Side-chain substitutions in a nanobody directed at actinodefensin-associated protein B

The target is actinodefensin-associated protein B, or possibly one domain of it: MTAPARNPSGRFVLGPRVRLTWLPFGGAVLLNEKTLALAECVEEDAAVMGRLLAGERPDPGDPDVRRVVRDLLTSQWLVVTDEAK

The starting binder is a nanobody (VHH) of 125 residues: EVQLVESGGGVVQPGRSLRLSCAASGFTLSDYSMHWVRQAPGKGLEWIGNIRFGGRTNYNPSLKSLVTISRDDSTNTLYLQMNSLRAEDTAIYYCARDSKPGGVYTFFIGEADYWGKGTLVTVSS

Folding the sequences together gives this model.
């Protein structure tokens, strides 16, 4: 079974009404003002998120990056803009 | 039944200190990460900080040195100490329980599953 190596096209941005707080020693806290969801990212996952928000393409061969991308998108902490135009 | 009840809010002069309490029932406070969040009038929610089940605290850097989070396991109560209060600290202050007990895991599971009703702090000269 071959899992296709796929990156989302477009740019990662914070989901609607999502507030991000970077922690000073690593990590981050995400808060959704609409749903009242609150999540804490461990240092390694927050670093991946920071690179995504900075415009880096996720490495589809890295299972930790794939997990972080999946988790952030599934709960709409991040969304991908369809920026072909 | 899980409940969180904040108290200790009120009117306070600028420059003074105030300690807020969050009384927890229906669960053991020290088994969870606990958060403080506030909302100033007309503003969005602002995360203040947390205390993890192991006692480690993290704070929003914008509030550095102004706040301290602690807990008393014998009374199952979470605290927020606020010092050098300013008018911009006027807000409703909430405590919230992280949904996942124990340690660090996926960031996506950490939805706050219970919130208190909030306590109002008004900083007024």
């Amino acid at each position: 079974m071959t899992a296709p190596a796929r990156n989302p096209s477009g740019r990662f941005v914070l989901g609607p009404r999502v507030r991000l707080t970077w922690l000073p020693f690593g990590g981050a806290v995400l808060l959704n003002e609409k749903t009242l969801a609150l999540a804490e990212c461990v240092e390694e996952d927050a670093a991946v998120m920071g690179r995504l928000l900075a415009g880096e393409r996720p490495d589809p061969g890295d299972p930790d990056v794939r997990r972080v991308v999946r988790d952030l998108l599934t709960s709409q902490w991040l969304v991908v803009t369809d920026e072909a135009k | 039944e899980v409940q969180l009840v904040e108290s200790g809010g009120g009117v306070v002069q600028p420059g003074r200190s105030l300690r807020l309490s969050c009384a927890a029932s229906g669960f053991t406070l020290s088994d969870y990460s606990m958060h403080w969040v506030r909302q100033a009038p007309g503003k969005g929610l602002e995360w203040i900080g947390n205390i993890r089940f192991g006692g480690r605290t993290n704070y929003n850097p914008s509030l550095k040195s102004l706040v301290t989070i602690s807990r008393d396991d014998s009374t199952n109560t979470l605290y927020l100490q606020m010092n050098s209060l300013r008018a911009e600290d006027t807000a409703i202050y909430y405590c919230a329980r992280d949904s996942k007990p124990g340690g660090v895991y996926t960031f996506f599971i950490g939805e706050a599953d219970y919130w208190g009703k909030g306590t109002l702090v008004t900083v007024s000269s």

The site on the target includes strand residues, among them T21, L23, V29 to L31 and the run from L36 to C41, together with helical residues D45, V68, D71, L72 and S75. Loops contribute others, including P24, E33, V42 and W77. Much of this surface is hydrophobic, interrupted by acidic side chains.

Nothing here has been measured, and all structures and effects on binding are computed. Each mutant is made from the best design so far, called the reference, and its substitutions are carried forward only if it improves on that design. Substitutions are always in the binder, and residues are numbered sequentially along each chain, without an antibody numbering scheme. The first reference is the starting nanobody, which the model cannot place reliably on the target.

The first mutant combines H35V in CDR1 with G110I in CDR3, two of the binder's complementarity-determining regions. Neither original residue has known contacts. According to the model, the pair probably lowers affinity for the target. The mutant's placement is also uncertain, so no contact explains the loss.

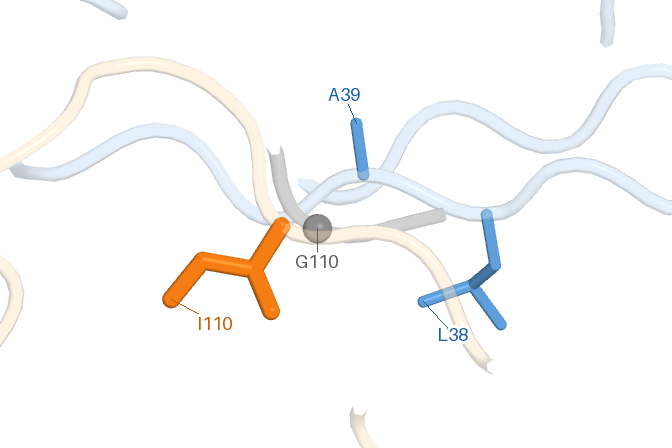
G110I near target L38 and A39, with the old side chain in gray, the new one in orange and target residues in blue. Dashes in these pictures mark polar contacts in a single prediction; a bond that most other predictions lack is treated as absent in the text.

Y105I and G110Y remove an aromatic ring from one CDR3 position and add one at another, neither with an established partner. This variant is predicted to be about as effective a binder as the reference. It still has no dependable orientation on the target.

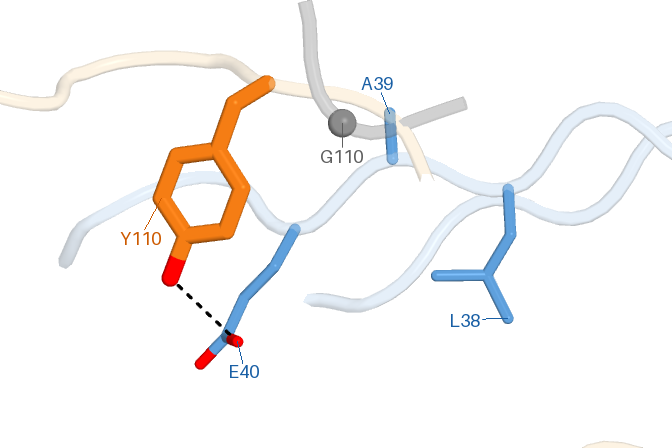
G110Y with target L38, A39 and E40.

G54N in CDR2 and V104P in CDR3 also replace residues whose contacts are unknown. The variant shows essentially unchanged binding in the model. Both substitutions would tend to restrict the backbone, but neither new residue touches the target consistently.

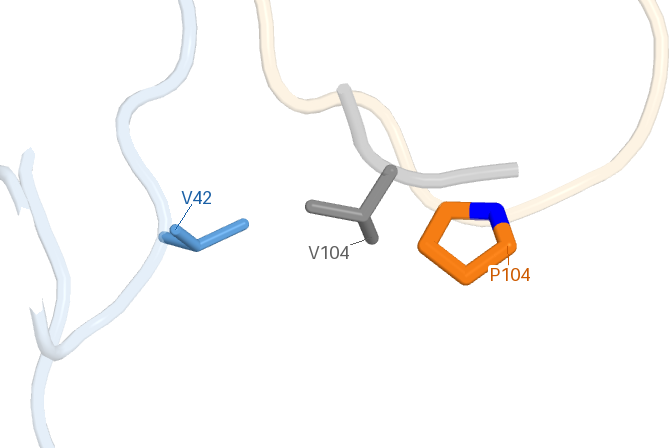
V104P with target V42.

L29I in CDR1 accompanies F108Y and E111R in CDR3, again at positions without assigned contacts. Engineered into the reference, the three are expected to preserve binding at about its existing level. Binder Y108 grazes target A39, E40 and D45, while I29 and R111 find no lasting partner. The new positive charge thus goes unpaired despite the acids in the site.

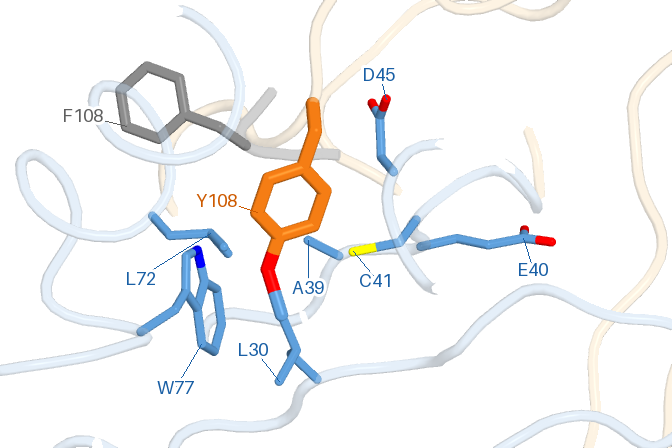
F108Y with target L30, A39, E40, C41, D45, L72 and W77.

R56I and Y59M put nonpolar side chains at two CDR2 positions of undetermined contact. The mutant is predicted to bind much as the reference does. Its position remains unresolved, and it offers no structural lesson.

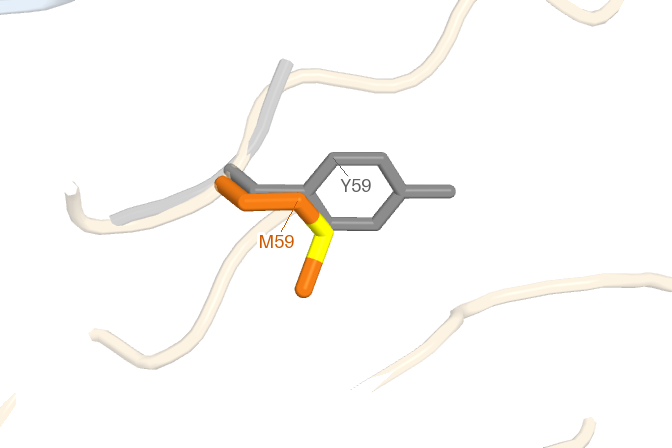
Y59M, with no target residue near enough to draw.

R52K keeps a positive charge in CDR2, while F108I trades a CDR3 ring for a branched chain. The partners of the old residues are unknown. By the model's estimate, the pair probably does not alter affinity. Since neither design docks reliably, this says little about what the positions could do in a formed interface.

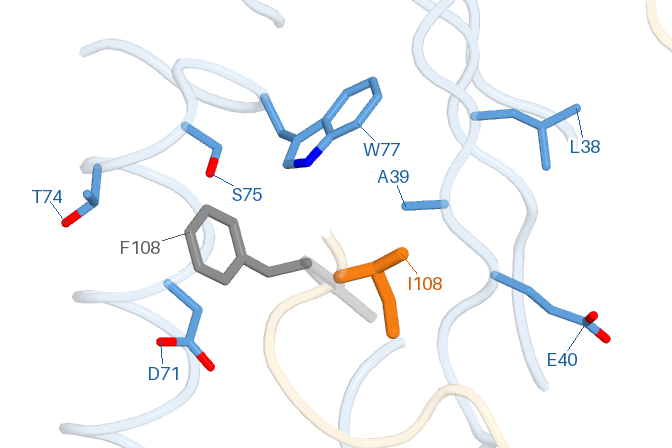
F108I with target L38, A39, E40, D71, T74, S75 and W77.

H35Y enlarges a CDR1 side chain and E111I removes a CDR3 charge, with no earlier contacts to consult. The variant is a weaker predicted binder than the reference. No trustworthy complex emerges to explain why. Both weakened mutants so far replace binder H35, although neither does so alone.

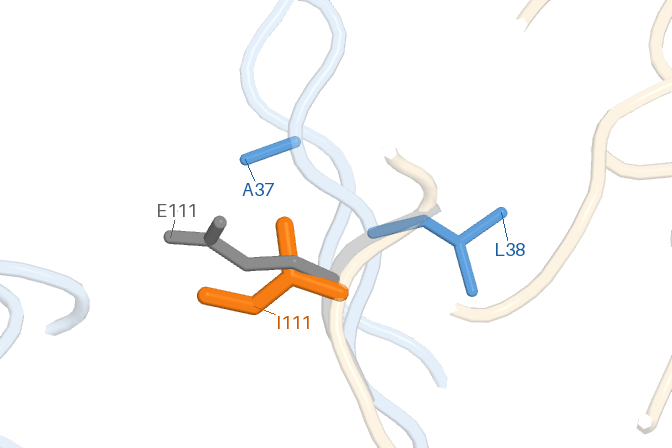
E111I with target A37 and L38.

N50H and Y59L alter two CDR2 residues that have no defined partners. The variant shows little change in computed binding. Binder H50 forms a hydrogen bond to target E40 and L59 brushes target P24, but these contacts apparently bring no net advantage.

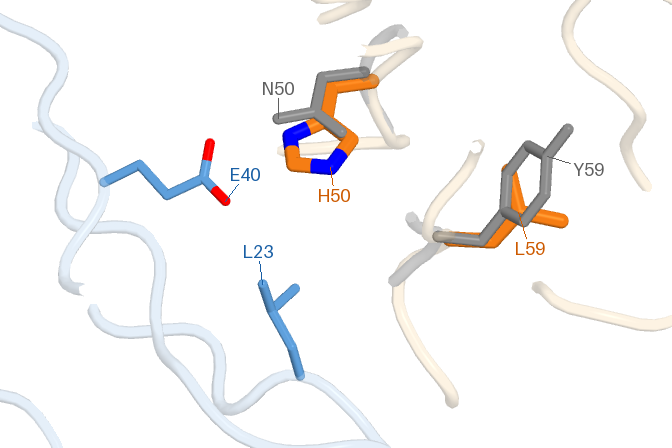
N50H and Y59L with target L23 and E40.

I109S and A112P both lie in CDR3, where the original contacts are likewise undefined. Introduced into the reference, they tighten predicted binding greatly, and this mutant becomes the new reference. Neither S109 nor P112 holds a steady contact, yet the binder now has a defined position, with its F107 lying against a largely hydrophobic target patch. The benefit is probably indirect. Proline may favor a suitable loop shape, or serine may relieve an awkward placement of isoleucine, and the two effects cannot be separated.

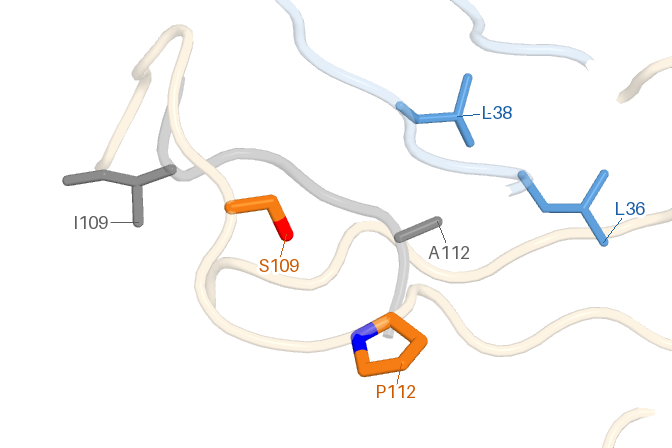
I109S and A112P with target L36 and L38.

The next substitutions are N50V, T106R and D113E. In the reference, N50 hydrogen-bonds to target E40, T106 skims target A39 and E40, and D113 rests on target L38 and hydrogen-bonds to its backbone. The mutant is predicted to bind more loosely. V50 hardly reaches target E40, and E113 loses steady contact. R106 forms a salt bridge with target D45 but approaches the like charge of target R67. Binder F107 also loses contact with target M49 and V68 and its backbone hydrogen bond to target W77. Together these costs seem to outweigh the salt bridge.

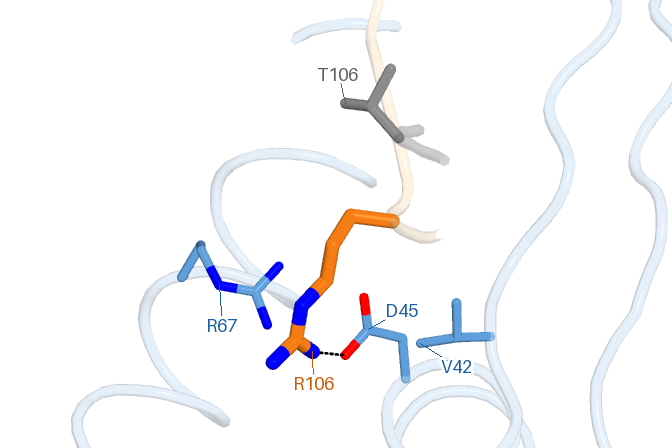
T106R with target V42, D45 and R67.

Y59R is paired with F107Y. Binder Y59 only brushes target P24, whereas F107 packs against target L30, C41, D45, M49, V68, D71 and L72 and makes a backbone hydrogen bond to target W77. The model suggests that the pair probably leaves affinity about the same. R59 has no steady contact, and Y107 merely skims target A39 and E40. Binder F108, however, now packs against target L30, C41 and L72. One ring appears to stand in for its neighbor, which may explain the even result.

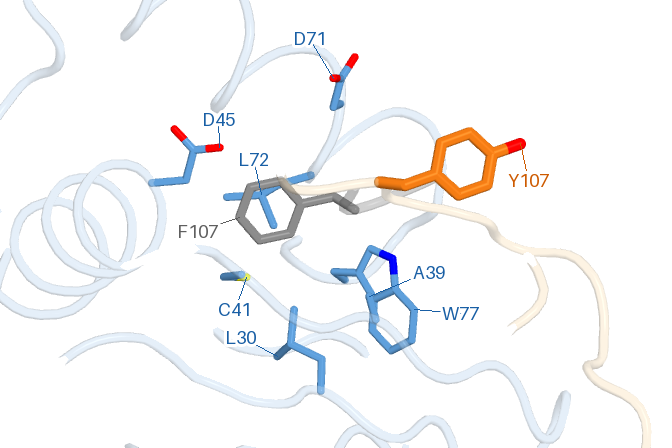
F107Y with target L30, A39, C41, D45, D71, L72 and W77.

Y59G and D113F replace the tyrosine near target P24 and the aspartate bonded to the backbone of target L38. As a variant of the reference, this is a weaker binder in the model. G59 still grazes target P24, and F113 lies against target A37 and L38 without the hydrogen bond. Binder F107 again loses target M49 and V68. A longer side chain at 113 may disturb the seating of the loop, as could also be true of D113E, although both mutants carry other substitutions.

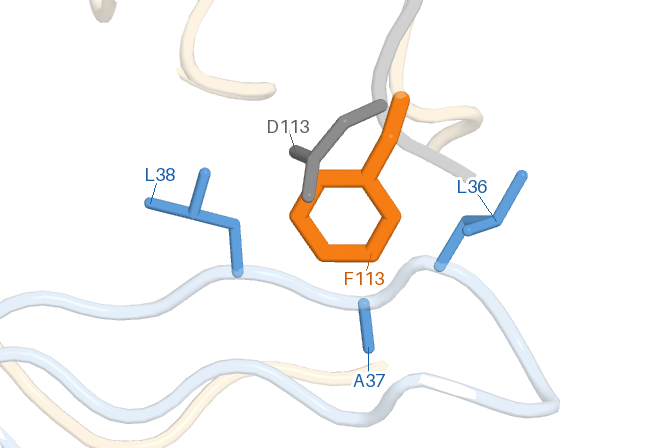
D113F with target L36, A37 and L38.

S33L is now combined with F107Y. Binder S33, in CDR1, has no steady contact, and F107 occupies the patch around target L30, C41 and L72. The variant shows better predicted binding and becomes the reference. L33 packs against target E40, while Y107 only grazes target A39. Binder T106 gains packing against target C41 and hydrogen bonds to target D45 and the backbone of target V42. Because F107Y brings no gain alongside Y59R, the leucine is a plausible contributor, perhaps by covering the nonpolar stem of the glutamate, but it may depend on the accompanying shift in CDR3.

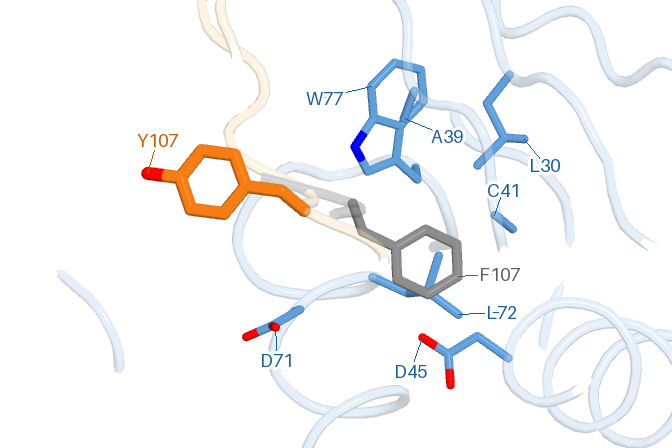
F107Y in the mutant carrying S33L, with target L30, A39, C41, D45, D71, L72 and W77.

T106N and D113S change two hydrogen-bonding residues. T106 engages target C41, V42 and D45, and D113 now pairs backbone to backbone with target L36 as well as contacting target L38. Built into the reference, the substitutions roughly preserve computed binding. N106 makes only glancing contacts, while S113 keeps the hydrogen bonds to target L36 and L38. Binder N60 leaves target T21, but binder R52 and R56 gain salt bridges with target E43, and binder D98 packs against target A39. These gains may offset the losses.

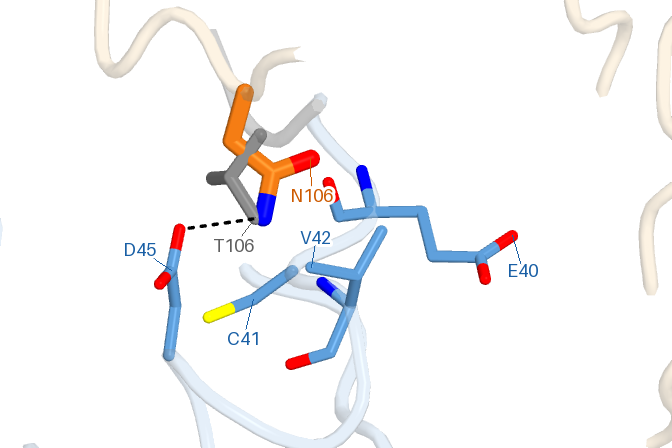
T106N with target E40, C41, V42 and D45.

D98N, Y105P and D113A all fall in CDR3. D98 lightly touches target L38, Y105 lightly touches target V42, and D113 bonds to target L36 and L38. The mutant is predicted to bind more tightly and takes over as the reference. N98 and P105 remain marginal contacts, and A113 keeps only the backbone bond to target L36. Elsewhere, binder Y107 gains a backbone-to-backbone hydrogen bond with target E40, and the backbone of binder F108 bonds to target W77. Proline may help to align the loop, and removing two negative charges may suit an acidic site, but no single substitution can be credited.

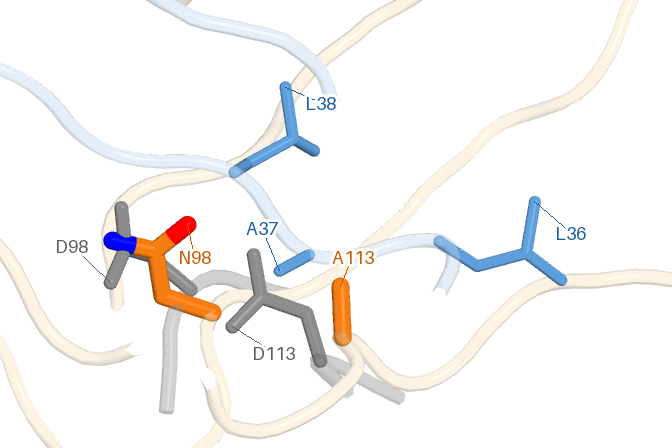
D113A and D98N with target L36, A37 and L38.

H35Y, R52H and N98V span all three CDRs. H35 packs against target L38, R52 forms a salt bridge with target E40, and N98 just reaches target L38. According to the model, the combination probably lowers affinity by a large margin. Y35 contacts target V29 and L38, both Y35 and H52 hydrogen-bond to target E40, and V98 stays peripheral. The salt bridge is gone, however, as is the packing of binder N60 on target T21. Lost charge pairing and extra bulk at 35 are plausible causes, and the new contacts evidently do not compensate.

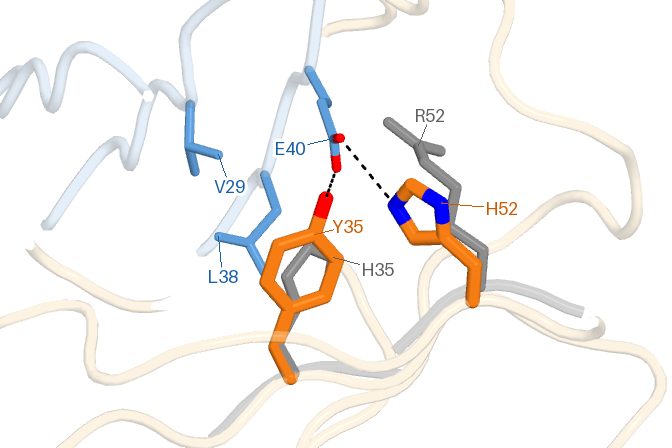
H35Y and R52H with target V29, L38 and E40.

P105R, T106N and A113G return to CDR3. P105 skims target E40 to V42, T106 bonds to target V42 and D45, and A113 pairs with the backbone of target L36. The variant is expected to be about as good a binder as the reference. R105 packs against target V42 and forms a salt bridge with target D45, though close to the positive target R67. N106 scarcely touches the target, and G113 keeps the backbone bond. Binder Y107 picks up target C41 and D45 but gives up its bond to target E40, while binder F108 loses target C41 and L72. The loop seems to exchange one set of contacts for another of similar worth.

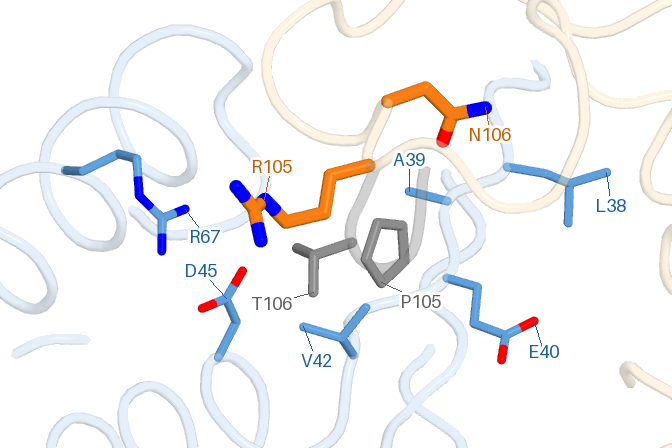
P105R and T106N, with the old binder laid onto the new pose, near target L38, A39, E40, V42, D45 and R67.

T106S is paired with S109E. T106 packs against target C41 and D45 in addition to its hydrogen bonds, and S109 lightly touches target A37, L38, S75 and W77. The variant shows essentially unchanged predicted binding. S106 loses the packing but keeps the bonds to target V42 and D45, and E109 stays at the margin. This suggests that the hydroxyl group of threonine matters more here than its methyl group.

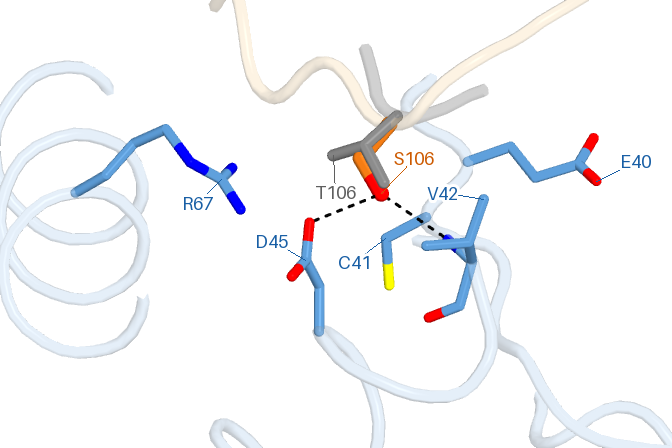
T106S with target E40, C41, V42, D45 and R67.

The best design overall carries S33L, D98N, Y105P, F107Y, I109S, A112P and D113A. It is predicted to bind far better than the starting nanobody, and its interface is modelled with confidence.

Its sequence is: EVQLVESGGGVVQPGRSLRLSCAASGFTLSDYLMHWVRQAPGKGLEWIGNIRFGGRTNYNPSLKSLVTISRDDSTNTLYLQMNSLRAEDTAIYYCARNSKPGGVPTYFSGEPAYWGKGTLVTVSS

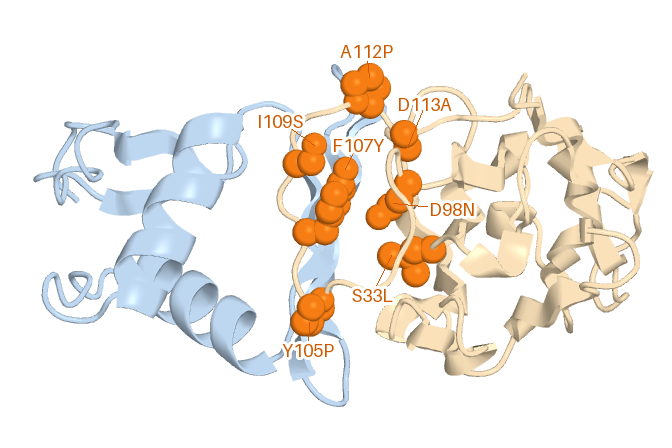
The whole final complex, with the target in pale blue, the binder in pale orange and side chains that differ from the start as orange spheres.

The predictions favor a binder whose CDR3 meets this target largely through its backbone. Binder Y107 and A113 pair with the main chain of target E40 and L36, respectively, while the backbone of F108 bonds to target S75 and W77 and that of G110 to target S75. The gains come with prolines at binder 105 and 112, serine at 109 and a small residue at 113, which probably act through loop shape. Among side chains, the predictions favor a phenylalanine, here binder F108, on the patch around target L30, C41 and L72. A small hydroxyl-bearing residue at binder 106 suits target V42 and D45, although asparagine is tolerated when other contacts shift.

Outside CDR3, the favored arrangement keeps binder H35 against target L38 and meets target E40 with both the nonpolar L33 and the positive R52. The binder framework supplies hydrophobic support, with L45 on target L31 and E33, W47 on target T21, L23 and V29, and W115 on target L31 and L36, though these positions are not varied. With the caution that substitutions come in groups, the predictions argue against replacing binder H35, giving up the positive charge at 52 or lengthening the side chain at 113. They also show no net gain for mutants that reach target D45 with an arginine, which ends up beside target R67.